The target is a MmcQ/YjbR family DNA-binding protein from Sphingomonas.

Target sequence: MSFSWDEAVAFALTLPGVVVGAGAKGSTSPQLRGKQLISQGRAPETYVLRATLEEIVVLKETDPVTFWQTPQYEGWPTVLVNAAHADPDRVKLLISRAWWDRATLSQRRAYGDRP

Starting minibinder sequence: SAEELAREIERTVDEMRRLGAAAATRRMQRKIEGIAEAFADALASLQRRGLATEPNLRKLLPVTRRRLRKLQREAREDARRNPGAR

This is the structural model for those sequences.
């Protein structure tokens, strides 16, 4: 299974209030309320997700081929994704949670429970 | 069997959920519940990919159980530090 950067961007843009915004060095990324939900990684077929510290521990323990951190990200709510091995449904769920965690109370209420 | 191992993982996740519901603080509750759902996601991902095989589930189950034991210790410590919480 794989889930490319372009597919992750397309999915993120289906979420309420998500818009394309300027990323670092002129790149573009899906944002909610001025904060990136995902961003492109430096290595080919790599992108970055925001997730809770608790989720990241489990992701790294249960699917280390797909999910990892560099030393600079240790202790931060940021995990790297290897697009070539990513389960699309698992990554979509993580993106939806990052969205929900950033969303306003009104947006959360319209959406429902945290995914 | 793979089915038996999957059920054991599900039971372990259910134990995590119960531990979270009984946590002394809301912060500990959210932490435990988040971890429980992350393990549920891991099992579901293997199942969707056709990878919920006996060998893979034999690897996942002890990881899930070790995490439950760690959370039990953390929940006890949290309760000691916060005796009047909730």
């Amino acid at each position: 299974m794989s889930f490319s950067w372009d597919e992750a961007v397309a999915f993120a843009l289906t979420l309420p209030g998500v818009v394309v915004g300027a990323g670092a060095k002129g790149s573009t990324s899906p944002q909610l309320r001025g904060k990136q939900l995902i961003s492109q990684g430096r290595a080919p077929e790599t992108y970055v997700l925001r997730a809770t510290l608790e989720e990241i521990v489990v992701l790294k323990e249960t699917d280390p081929v797909t999910f990892w951190q560099t030393p600079q990200y240790e202790g931060w709510p940021t995990v790297l994704v290897n697009a070539a091995h990513a389960d699309p449904d698992r990554v979509k769920l993580l993106i939806s949670r990052a969205w929900w965690d950033r969303a306003t109370l009104s947006q959360r209420r319209a959406y429902g429970d945290r995914p | 069997s793979a089915e038996e191992l999957a059920r054991e993982i599900e039971r372990t996740v259910d134990e995590m959920r119960r531990l979270g519901a009984a946590a002394a603080t809301r912060r500990m509750q959210r932490k435990i519940e988040g971890i429980a759902e992350a393990f549920a996601d891991a099992l579901a991902s293997l199942q969707r990919r056709g990878l919920a095989t006996e060998p893979n589930l034999r690897k996942l189950l002890p990881v899930t159980r070790r995490r439950l034991r760690k959370l039990q210790r953390e929940a006890r410590e949290d309760a000691r530090r916060n005796p009047g919480a909730r």

Every structure and every effect on binding described here comes from computation, and none has been measured.

What happens when D41A trims an aspartate in the binder's second helix to alanine? The mutant comes out far behind the starting design in the prediction. Asp41 forms a salt bridge with the target's Arg97, and with alanine the binder has no reliably modelled position on the target. A methyl group cannot pair with arginine, so the lost charge is a likely cause.

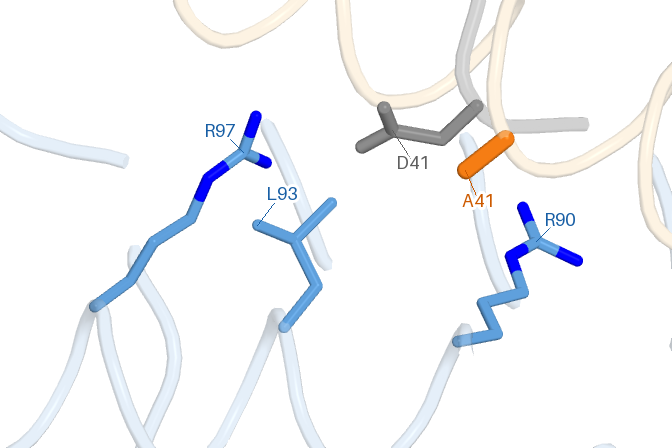
D41A near target Arg90, Leu93 and Arg97, with the old side chain in gray, the new one in orange and the target's residues in blue. These views use one predicted model apiece and draw its polar contacts as dashes; only those that persist from model to model count as bonds in the text.

Can a polar amide stand in for the acid, as in D41Q? This mutation is also expected to hurt, though less severely. Glutamine can make hydrogen bonds but has no negative charge to offer the target's Arg97. The modelled complex is too uncertain to show what it does instead.

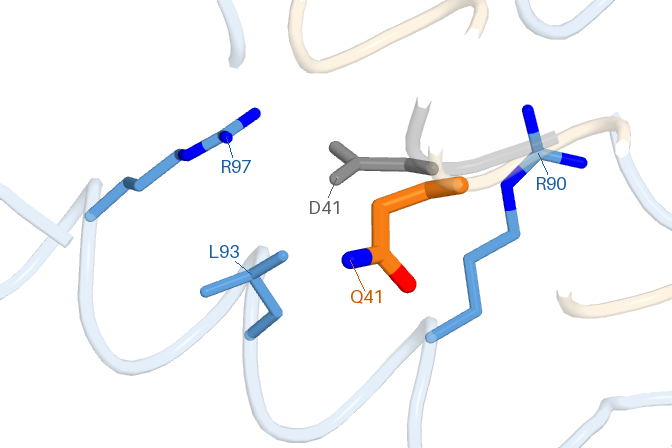
D41Q beside the target's Arg90, Leu93 and Arg97.

What about R48K, which exchanges one positive side chain for another further along the second helix? It is computed to be strongly unfavorable. The binder's Arg48 forms salt bridges with target Asp87 and Asp89 and also rests against Asp89, whereas the lysine mutant yields no trustworthy pose. Charge alone seems insufficient: arginine's broad guanidinium group can probably engage neighboring carboxylates in a way that lysine's compact amine cannot.

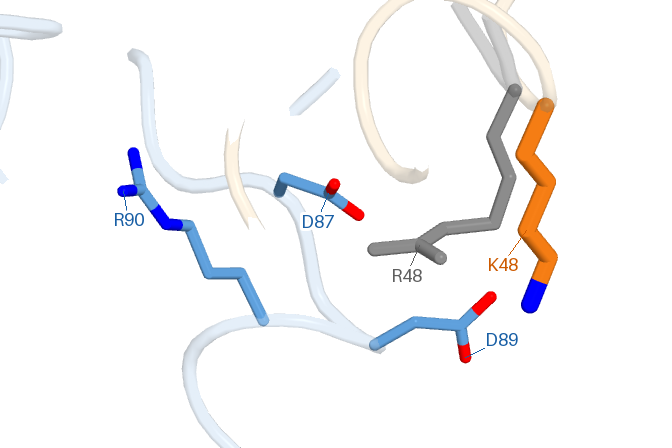
R48K laid onto the earlier design's pose, with target Asp87, Asp89 and Arg90.

How does an aromatic ring fare there, in R48F? The prediction puts it far behind, and the binder's placement is again uncertain. Phenylalanine is flat like the tip of arginine, but it has neither charge nor hydrogen bond donors, which presumably makes it a poor partner for the target's aspartates.

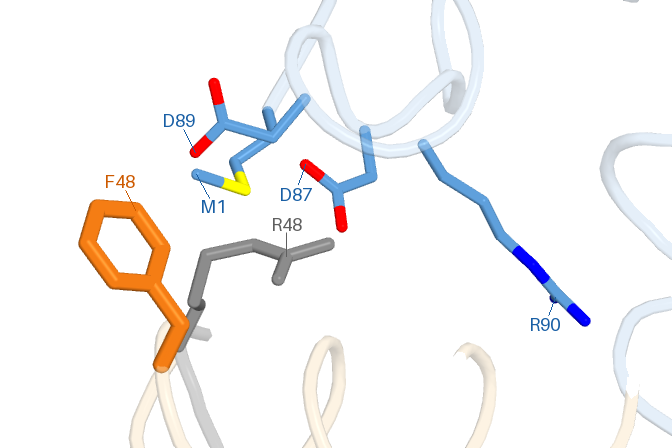
R48F superimposed on the earlier pose, near target Met1, Asp87, Asp89 and Arg90.

Suppose D41G removes the side chain at binder position 41 altogether: what follows? The mutation is expected to hurt badly, and no dependable complex emerges. Glycine cannot make the salt bridge to target Arg97, and its flexibility may also loosen the helix.

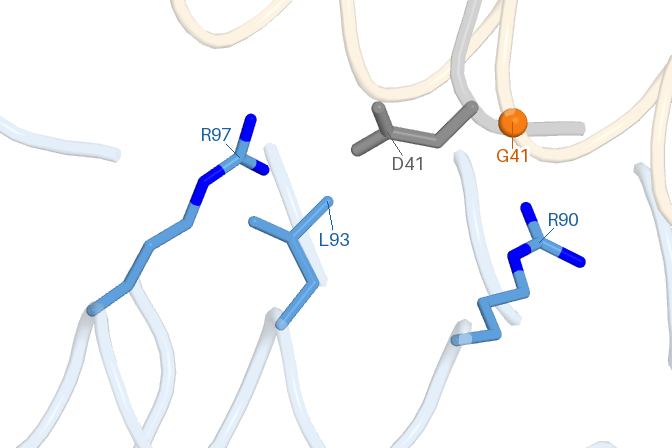
D41G, shown with Arg90, Leu93 and Arg97 of the target.

What does A42I do, one residue along the same helix? This mutant comes out far behind in the prediction. The binder's small Ala42 sits against the target's Thr62. A branched isoleucine may not fit that space, although without a credible pose for the mutant, crowding remains an inference.

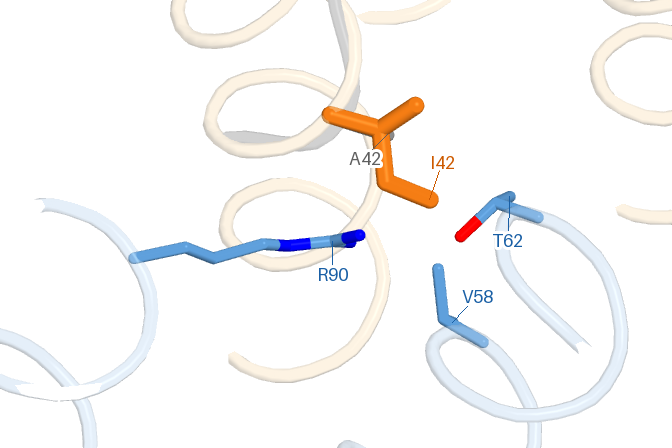
A42I placed on the earlier design's pose, among target Val58, Thr62 and Arg90.

Does a ring bearing a hydroxyl suit binder position 48, as in R48Y? It is computed to be highly unfavorable, so the starting design is still the incumbent. The model cannot place this mutant with confidence. Tyrosine can donate a hydrogen bond, but that is apparently no substitute for arginine's salt bridges to target Asp87 and Asp89.

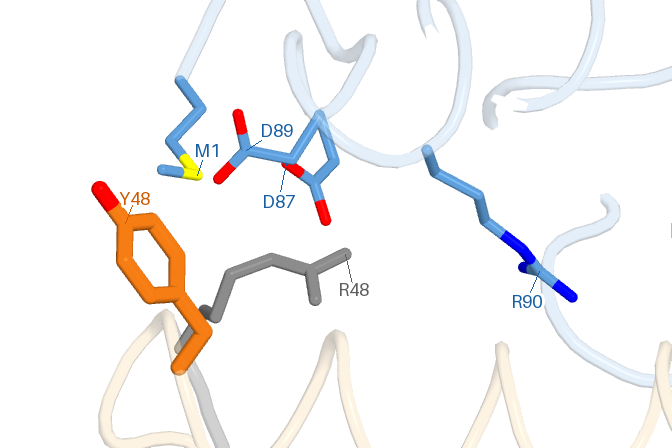
R48Y overlaid on the earlier pose, with target Met1, Asp87, Asp89 and Arg90.

What comes of V63I, which lengthens a side chain in the binder's third helix by one carbon? The mutation is expected to help, and this mutant becomes the incumbent. Valine and isoleucine both lie against the target's Glu61, while elsewhere the binder's Arg49 stops touching target Asp87. Isoleucine may fill the space better or sit more comfortably in a helix, but the contacts do not explain the gain.

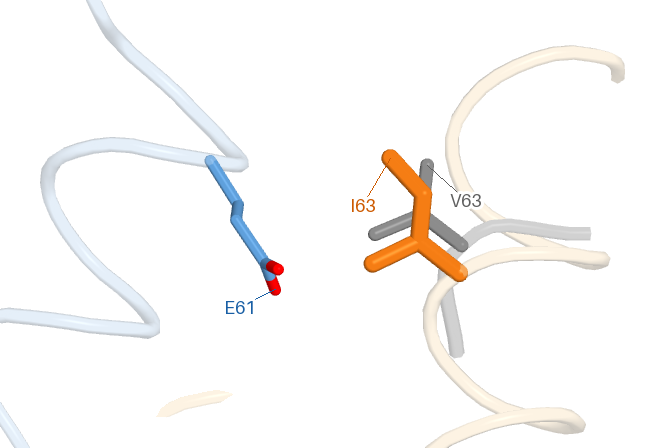
V63I next to the target's Glu61.

With Ile63 in place, how does A42I fare? It comes out behind the incumbent in the prediction and is dropped. This time there is a pose to inspect: Ile42 touches target Thr62, as alanine does, and also reaches Arg90. However, the binder shifts, so that its Lys31 leaves target Glu54, its Phe39 leaves Thr62, and its Ser45 loses a hydrogen bond to Asp87. The extra bulk seems to buy a local contact at the expense of the fit along the helix.

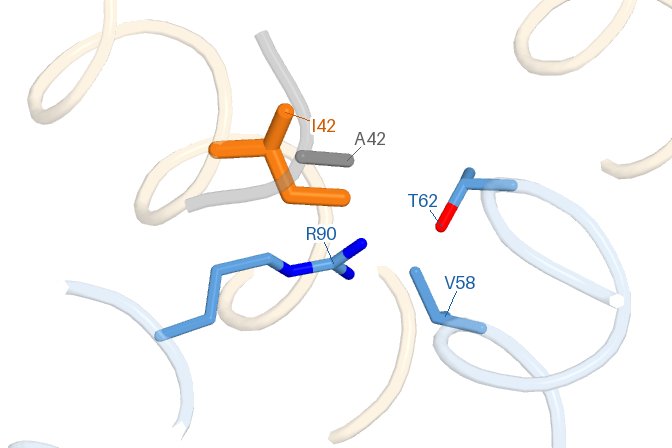
A42I with the target's Val58, Thr62 and Arg90.

What if R67F replaces an arginine in the third helix with phenylalanine? The mutant comes out far ahead in the prediction and takes over as the incumbent, carrying Ile63 and Phe67. Arg67 makes a salt bridge with target Glu61, whereas the ring lies against both Val57 and Glu61, and the binder's Ile63 no longer touches Glu61. An exposed salt bridge often gains little, because both partners are well solvated when apart. Covering the valine and the nonpolar stem of the glutamate is plausibly worth more.

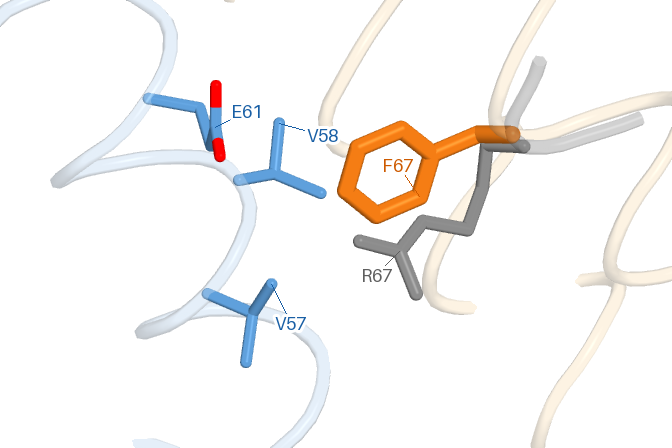
R67F beside Val57, Val58 and Glu61 of the target.

How does an exchange of arginine for a ring play out in the second helix, with R49W? Here it is expected to hurt greatly. In the incumbent, Arg49 leans on the target's Met1 and forms a salt bridge with Asp63. Tryptophan keeps the Met1 contact and adds packing and a hydrogen bond with target Asp87, but gives up the bridge. These acidic loops appear to prefer a positive partner, even over one that makes new contacts.

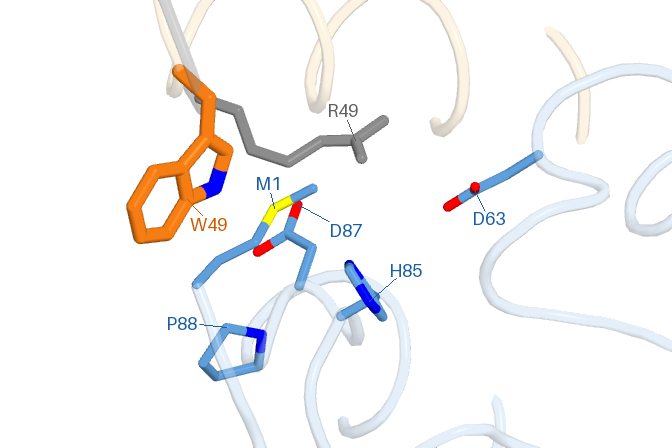
R49W among target Met1, Asp63, His85, Asp87 and Pro88.

Would a flexible, unbranched side chain suit binder position 42, as in A42M? The change is computed to be very unfavorable, and it leaves no convincing bound arrangement. Methionine bends more readily than isoleucine, but both are much larger than alanine. Together they suggest that the helix approaches target Thr62 too closely for a big residue.

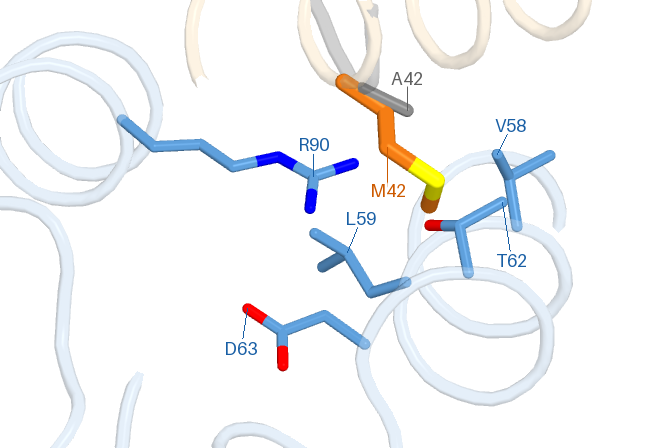
A42M laid onto the earlier pose, with target Val58, Leu59, Thr62, Asp63 and Arg90.

What is the effect of I35H, earlier in the second helix? The prediction places this mutant behind the incumbent. Ile35 rests on the target's Glu54 and Val58, while histidine keeps Glu54 and touches Val57 in place of Val58. A salt bridge also appears between binder Glu37 and target Arg97, without making up the difference. A polar imidazole may simply cover this valine patch less well than an aliphatic side chain does.

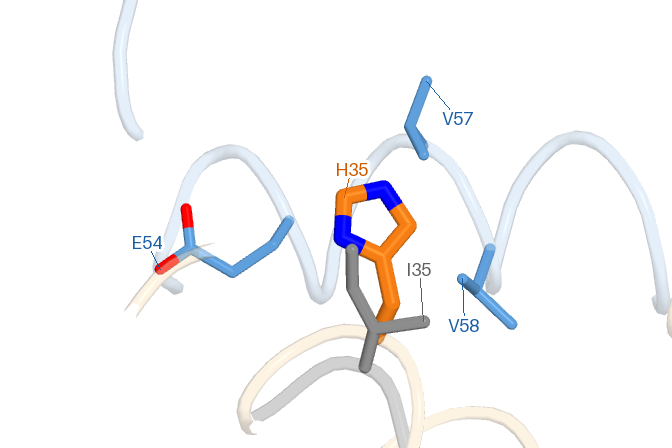
I35H near the target's Glu54, Val57 and Val58.

Can a large surface take the place of charge at binder position 41, as in D41W? The mutation is expected to hurt severely. Tryptophan cannot reproduce the aspartate's salt bridge with target Arg97, and the modelled placement is too doubtful to say where the ring goes.

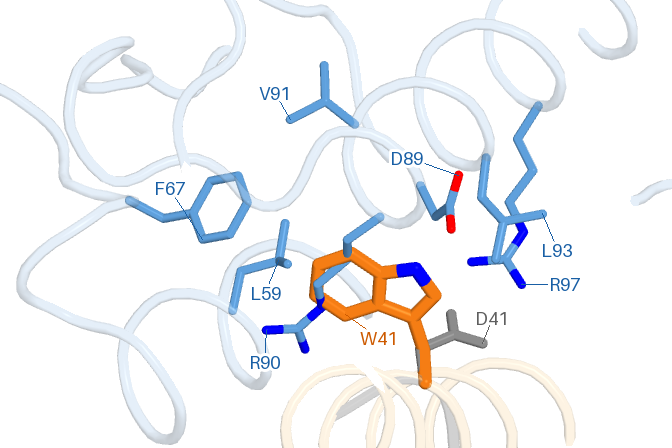
D41W set onto the earlier design's pose, with target residues including Asp89, Arg90, Leu93 and Arg97.

And what does D41Q do in a binder that carries Ile63 and Phe67? It comes out far behind in the prediction. Glutamine settles against the target's Leu93, and the salt bridge to Arg97 is gone. The changes in the third helix evidently do not make that charge pair dispensable.

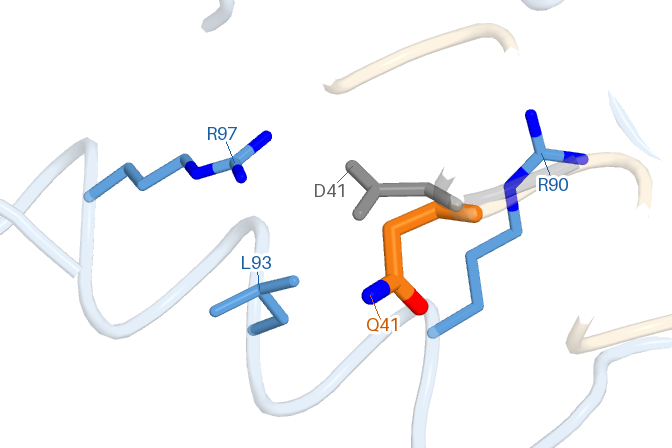
D41Q alongside target Arg90, Leu93 and Arg97.

What happens when L46Y swaps a leucine in the second helix for tyrosine? This is computed to be favorable, and Tyr46 joins Ile63 and Phe67 in the incumbent. Leu46 has no consistent contact with the target, but tyrosine makes a hydrogen bond to the backbone of target Thr62. The target's Arg90 also gains a hydrogen bond involving the backbone at binder Ala38, along with a contact with Asp41. Tyrosine's reach and hydroxyl probably supply an extra anchor, though the Arg90 contacts may contribute too.

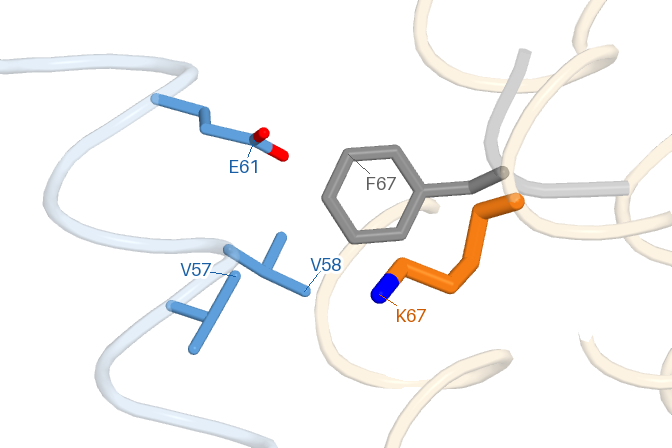
F67K beside target Val57, Val58 and Glu61.



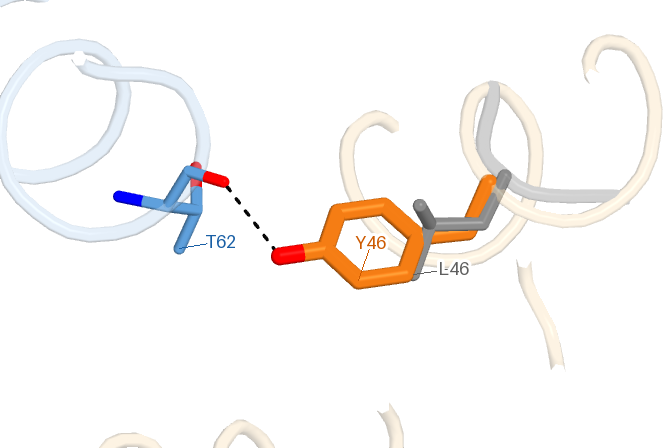
L46Y with the target's Thr62.

With Tyr46 present, how does D41W fare? The mutant falls far behind in the prediction, and the incumbent stands. Asp41 now lies against target Arg90 and Leu93 as well as pairing with Arg97. Tryptophan preserves the packing but loses the salt bridge, and the binder's Arg49 loses a contact with target Asp87. Like the other replacements at this position, it points to the negative charge as the feature that matters.

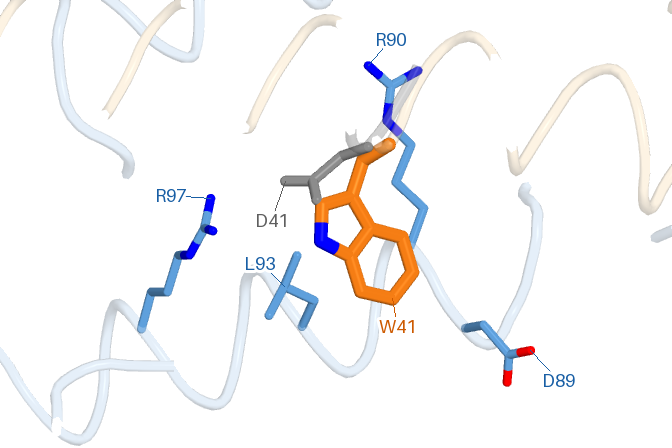
D41W among the target's Asp89, Arg90, Leu93 and Arg97.

The best design overall carries V63I, R67F and L46Y. It comes out far ahead of the start in the prediction, and its interface is modelled with confidence.

Final sequence: SAEELAREIERTVDEMRRLGAAAATRRMQRKIEGIAEAFADALASYQRRGLATEPNLRKLLPITRRFLRKLQREAREDARRNPGAR

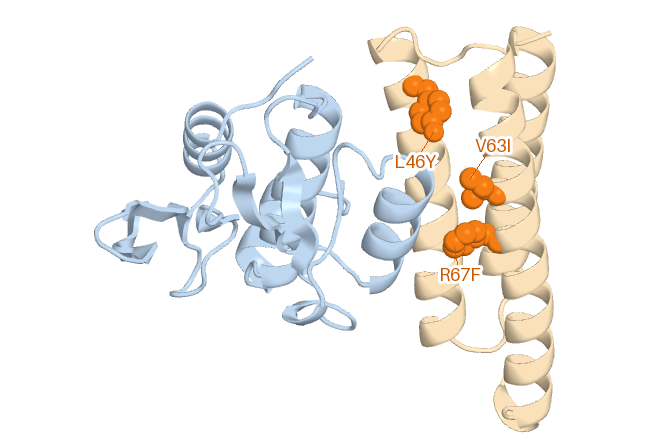
The whole final complex, with the target in pale blue, the binder in pale orange and the side chains that differ from the start as orange spheres.

What, then, does this target want from a binder? The predictions favor a second helix with charges matched to the target: Asp41 for Arg97, Arg48 for Asp87 and Asp89, and Arg49 for Asp63. On the same helix they favor a small Ala42 against target Thr62, a tyrosine at 46 that reaches the backbone of that threonine, and isoleucine over histidine at 35. The binder's Lys31, Ala38, Phe39, Ser45, Leu60 and Arg66 also contact the target in the final model, but no mutant tests them.

On the third helix, the predictions favor isoleucine over valine at 63 and, above all, phenylalanine at 67, lying on target Val57 and Glu61. A positive residue does poorly there: F67K, made just before L46Y, is computed to be strongly unfavorable, with lysine only grazing Val57 and losing Glu61. The other changes to avoid are neutralizing position 41, enlarging position 42, putting tryptophan at 49, and replacing Arg48, even with lysine.